Q: The target is a helicase associated domain-containing protein from Streptomyces, possibly just one domain of it.

Target sequence: MRADPRDRARARGGEAAAAPYAGRQWNAHLGAARQFFEREGHLKVPRKHVETVPSEDGREDQYRLGAWVNNQRSRVAGLSPERVEQLSKVGMRRS

Starting binder: SEIEKAEKLLKKLQEIRDKGELEDLFIILENLSEKEKEKVMKEIDKMFKKLQKIVKGNKELMKKYYAVFESFNDVLDEV

The predicted pose of the binder on its target:
């Protein structure tokens, strides 16, 4: 998901809280990856693949999951152990 | 020392995150050509890799490193 204008609007509302945009986006993309993995049985996501995830209010959110997964593989050394574990649980294999 | 420079950089990066200035970085990157965007993203990755090597082995600094890196990474994933 791109840096959503709705997220920027919420931040503009004086969001000084530690409810960081980044943590919410991580969980959203991880959820998209989990959905893909549960459906396909693997996380070999085509680079241009967009995964559609239903939201609470009947809208559909779209995530560039292929690009996202590729980015996490290339940056895995910088991720915390917790995030590396989360990726493993959704089928990310990294030798 | 290298560690003192790394602490200063981490503090500055954390301030960028806490002030919501990562949105400004995203906008700048969105307005670059794909070739320039790739070059800047590569330089940012290189900066974080060097930073990680310097603070590796210091528990307090590595904790700060992960928090900052993950915030930048999550924003950059949208570019």

All structures here are computed, and so is every verdict on whether a mutation helps, hurts or leaves binding alone.

What does Y66K do in the binder's fourth helix?

A: It ranks worse than the start. Neither sequence settles reliably on the target, so no contacts explain the loss of the aromatic ring. The start remains the running best.

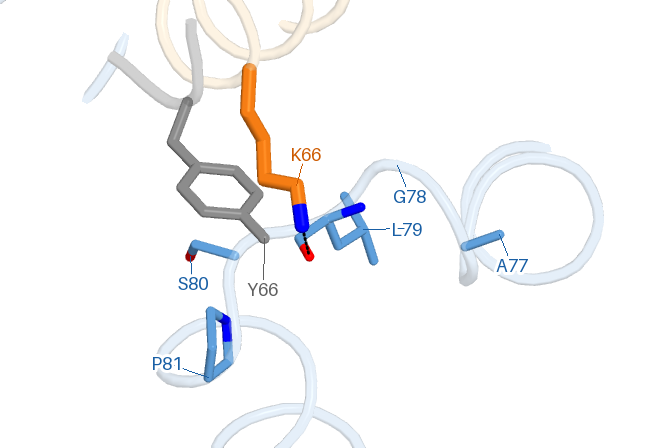
Y66K near target residues A77 to P81, with the old side chain gray, the new one orange and the target blue. Here and below, any dashes link polar atoms that lie close in one sampled model; the text counts only contacts that most of the models share.

Q: What about E70L, in the same helix?

A: This also ranks worse and is dropped. Leucine replaces a charge with a hydrophobic group, but the binder's placement is uncertain either way.

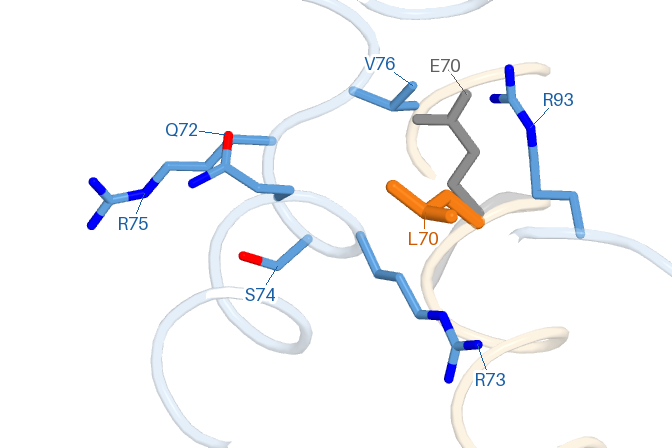
E70L near target Q72 to V76 and R93, with the old binder overlaid on the new pose.

Q: And Q52L+D77N, in helices 3 and 4?

A: The pair is predicted to strengthen binding greatly and becomes the running best. A defined pose emerges, with L52 against the target's A77, while binder N77 rests on the target's W68 and hydrogen-bonds to its Q72 and R75. Leucine suits a small nonpolar neighbor, and an amide can both donate and accept hydrogen bonds, but neither mutation can take sole credit.

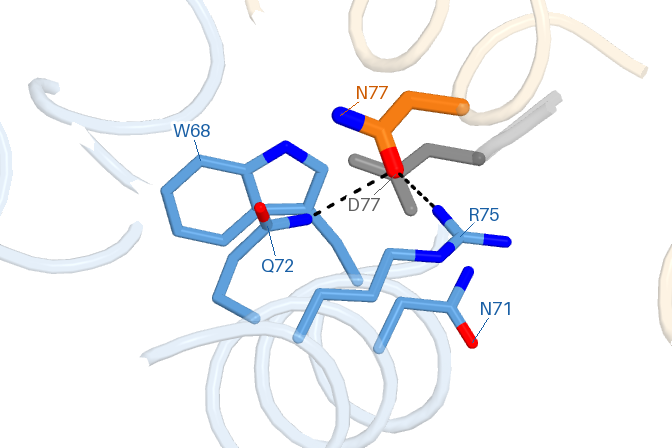
D77N with target W68, N71, Q72 and R75.

Q: How does F69I fare in helix 4?

A: Far worse than the running best. F69 lies across the target's R75, G78 and L79, and with isoleucine the pose becomes unreliable. A branched side chain probably cannot cover that patch as a flat ring does.

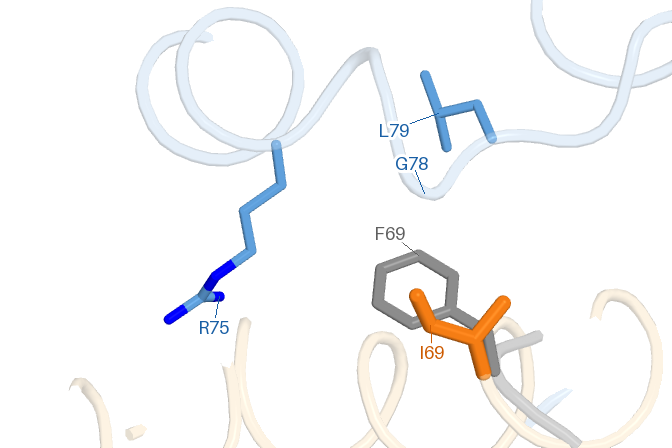
F69I with target R75, G78 and L79.

Q: What happens with M41W in helix 3?

A: It is expected to hurt. Methionine only grazes the target's R75, and tryptophan finds no lasting contact. Binder E70 gains a hydrogen bond to the target's S80 backbone, but binder L76 comes off R75, so the added bulk may disturb nearby packing.

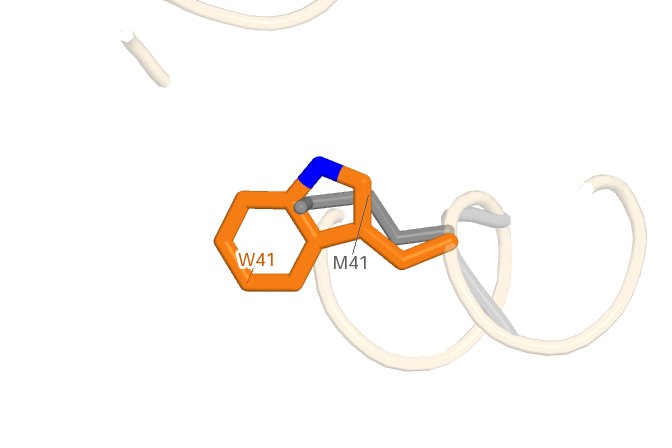
M41W, with the old binder overlaid on the new pose and no target residue close enough to draw.

Q: And I27V+L52E, in helices 2 and 3?

A: This variant ranks worse. Valine loses isoleucine's faint contact with the target's R6, and glutamate only brushes the target's A77, although binder D45 now leans on R75. A charge beside alanine's methyl group is a plausible cost, but the mutations are not separated.

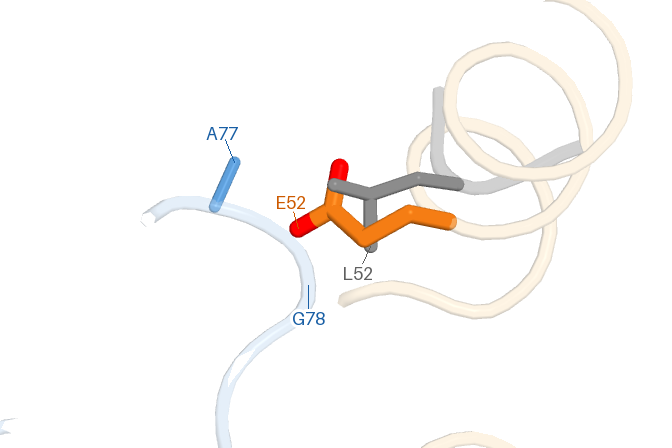
L52E with target A77 and G78.

Q: What does N77H do?

A: It is predicted to destabilize the complex severely. Asparagine's contacts with the target's W68, Q72 and R75 give way to packing against its Q25 and H29 and a backbone hydrogen bond to N71. The pose shifts: binder E70 reaches the target's S80 backbone, but L76 leaves R75 and E78 leaves Q25. The ring seems a poor fit for the amide's site.

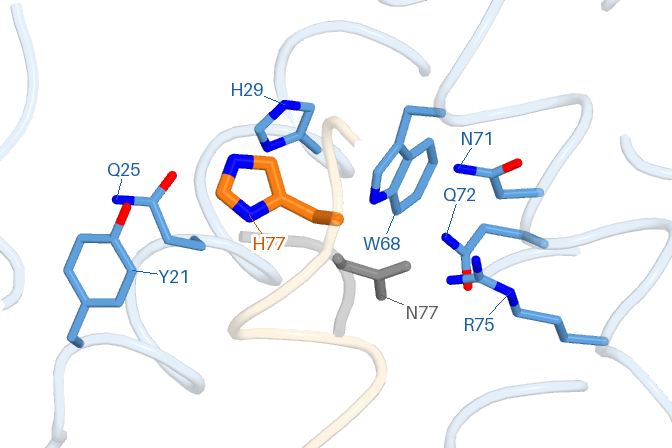
N77H with target Q25, H29, W68, N71, Q72 and R75.

Q: How about Y65F in helix 4?

A: It ranks better and becomes the running best. Both rings sit against the target's G78, and binder E78 gains a backbone hydrogen bond to the target's R64. The tyrosine hydroxyl has no evident partner on the target, so removing it may spare the cost of burying a polar group.

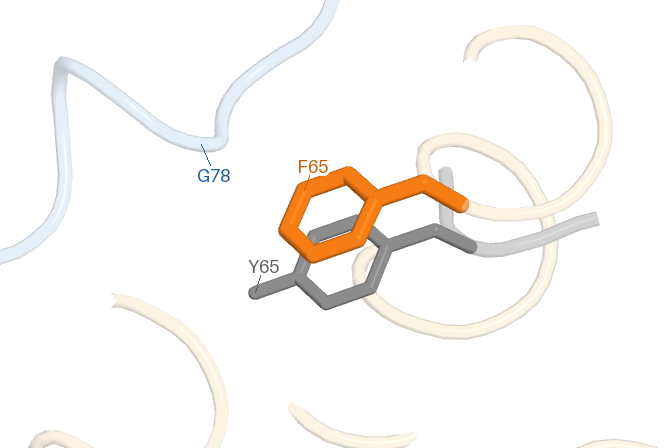
Y65F with target G78.

Q: What comes of L52H+E78D?

A: Together they are predicted to weaken binding sharply. Histidine still meets the target's A77, but is more polar than leucine. The shorter D78 stays on the target's Q25 and hydrogen-bonds to it and Y21, while the backbone bond to R64 disappears. Either mutation could be responsible.

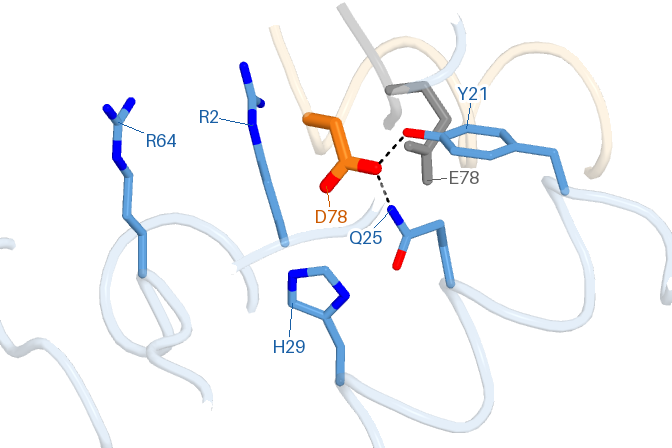
E78D with target Y21, Q25, H29 and R64.

Q: And D45Y in helix 3?

A: It ranks far worse. Aspartate forms a salt bridge with the target's R75. Tyrosine still touches that arginine and hydrogen-bonds to it, but has no charge, and binder F69 and L76 both lose hold of R75. The acid may position the arginine for those neighbors.

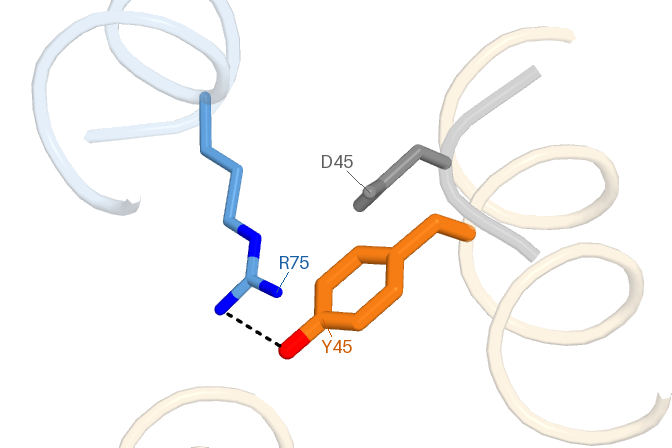
D45Y with target R75.

Q: What does F69L give?

A: A large predicted loss of binding. As with isoleucine, the ring's contacts with the target's R75, G78 and L79 give way to an uncertain pose. Hydrophobicity alone appears insufficient here.

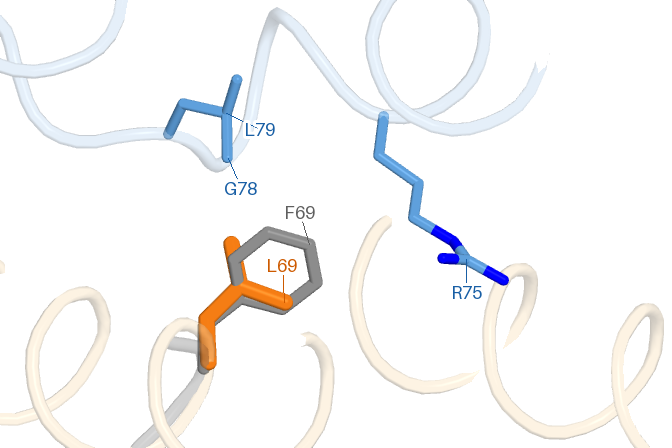
F69L overlaid on the earlier pose, with target R75, G78 and L79.

Q: What about E23R+Y66F?

A: The pair is expected to hurt badly. Binder E23, in helix 2, lightly touches the target's R12, and Y66 covers its G78 through P81. The variant has no dependable pose. Repulsion between arginines or loss of the hydroxyl could be the cause.

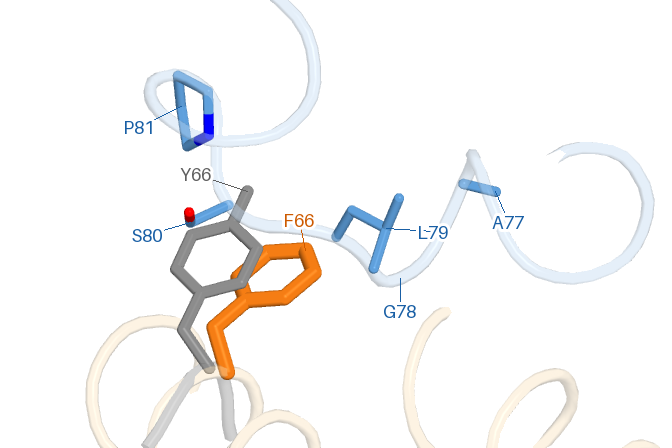
Y66F overlaid on the earlier pose, with target A77 to P81.

Q: And K49S in helix 3?

A: The ranking hardly moves, and the running best stays. Lysine's hydrogen bond to the target's S74 backbone is lost with no replacement, which suggests it contributes little.

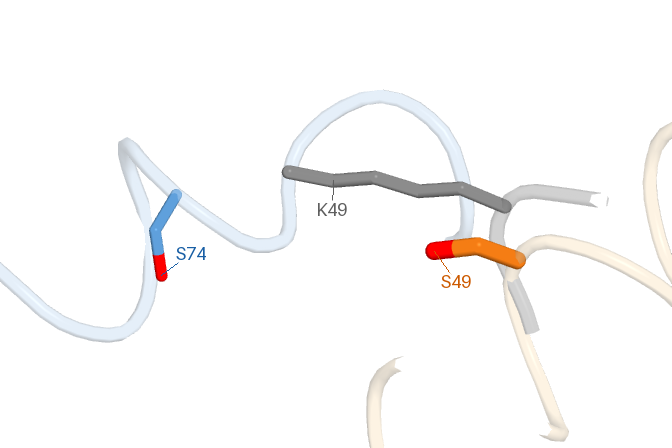
K49S with target S74.

Q: What does F26L do in helix 2?

A: It ranks about the same and is not kept. Neither side chain stays in touch with the target. Binder E78 loses its backbone bond to the target's R64, so that bond looks dispensable.

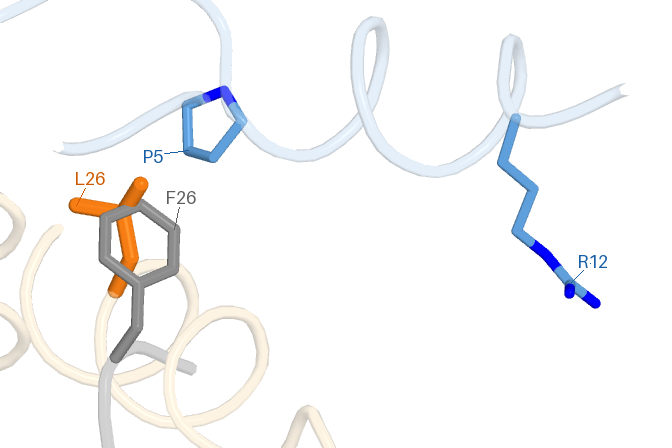
F26L with target P5 and R12.

Q: How does E70L fare on the current running best?

A: It is predicted to destabilize the complex strongly. Here E70 lies against the target's R83 and forms a salt bridge with it. Leucine cannot pair with that charge, which probably explains why the pose is no longer well defined.

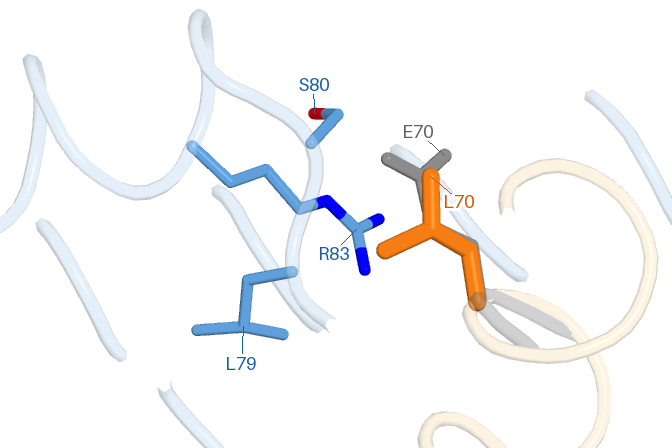
E70L overlaid on the earlier pose, with target L79, S80 and R83.

Q: And E30K in helix 2?

A: It is expected to help, and becomes the running best. Neither residue contacts the target consistently. The pose shifts and binder E78 loses its backbone bond to the target's R64, so the contacts do not explain the gain.

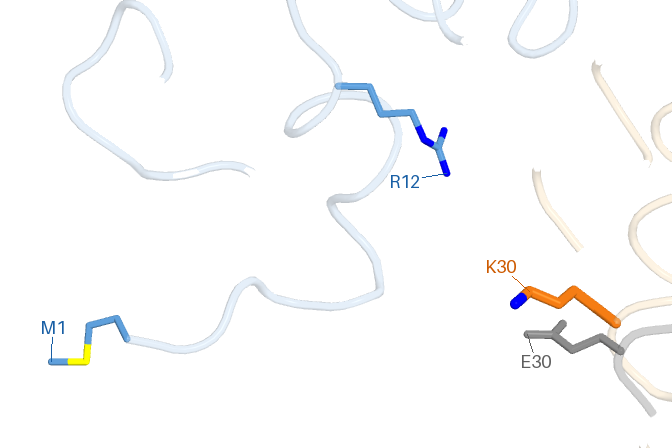
E30K with target M1 and R12.

Q: What happens with N31S+E70D?

A: Predicted binding is essentially unchanged, so the pair is not kept. Binder position 31, in helix 2, has no stable target contact either way. D70 preserves the salt bridge to the target's R83 and adds hydrogen bonds involving S80 and R83. The charge seems to matter more than side chain length.

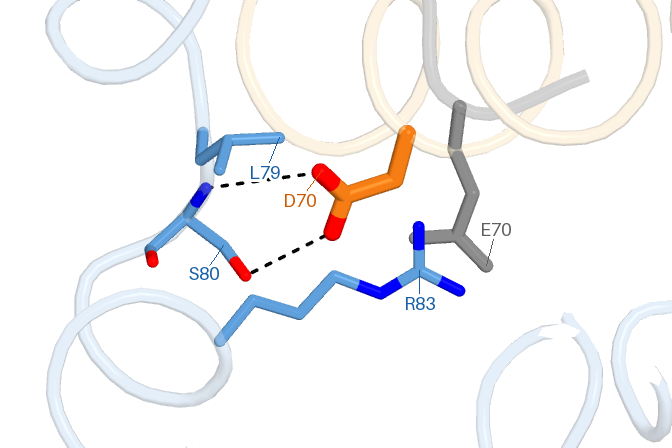
E70D with target L79, S80 and R83.

Q: And Y66H+E70D?

A: This ranks level with the running best, which stays. Histidine covers the target's G78 through P81 as tyrosine does, and hydrogen-bonds to the backbone of G78 and L79. D70 again pairs with the target's R83 and bonds to S80, while binder N73 and E78 pick up the target's L79 and Y21, respectively. The extra contacts bring no net gain.

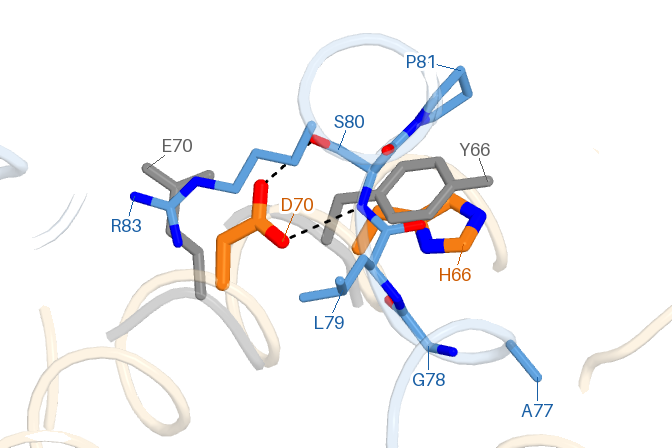
Y66H+E70D with target A77 to P81 and R83.

Q: Which design is best overall?

A: The one carrying Q52L+D77N+Y65F+E30K, which ranks far better than the start and has a confidently predicted interface.

Final binder: SEIEKAEKLLKKLQEIRDKGELEDLFIILKNLSEKEKEKVMKEIDKMFKKLLKIVKGNKELMKKFYAVFESFNDVLNEV

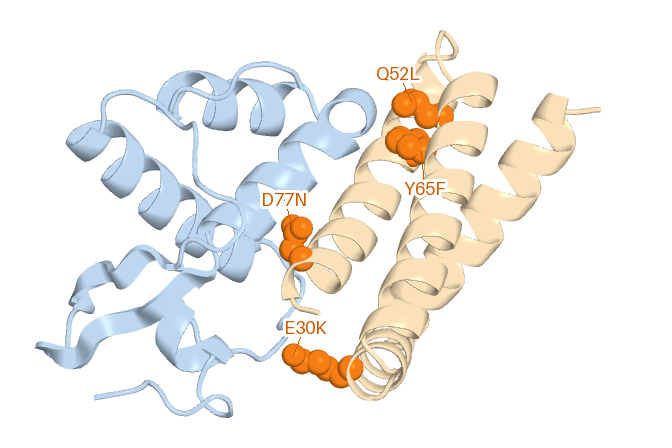
The final complex, with the target pale blue, the binder pale orange and the side chains that differ from the start as orange spheres.

Q: What does this target want from a binder?

A: The predictions favor an interface carried by helix 4, with support from helix 3. The target's stretch from R75 to P81 takes rings and nonpolar packing: phenylalanine at binder positions 65 and 69, leucine at 52, and tyrosine at 66, where histidine is tolerated alongside E70D.

Around that patch, they favor acids facing arginines, with binder D45 at the target's R75 and glutamate or aspartate at binder position 70 facing R83. Binder D74 and E78 also form salt bridges, with the target's R83 and R12, though neither is tested alone. Binder position 77 favors asparagine, whose compact amide sits on the target's W68 and bonds to Q72 and R75. Binder N73 shares those hydrogen-bond partners, and L76 rests on R75. Lysine is favored at binder position 30, for unclear reasons.

The predictions argue against removing the charge at binder positions 45 or 70, aliphatic replacements at 69, histidine at 77, tryptophan at 41 and, less certainly, polar residues at 52. They also give no reason to expect that more hydrogen bonds alone will improve a design.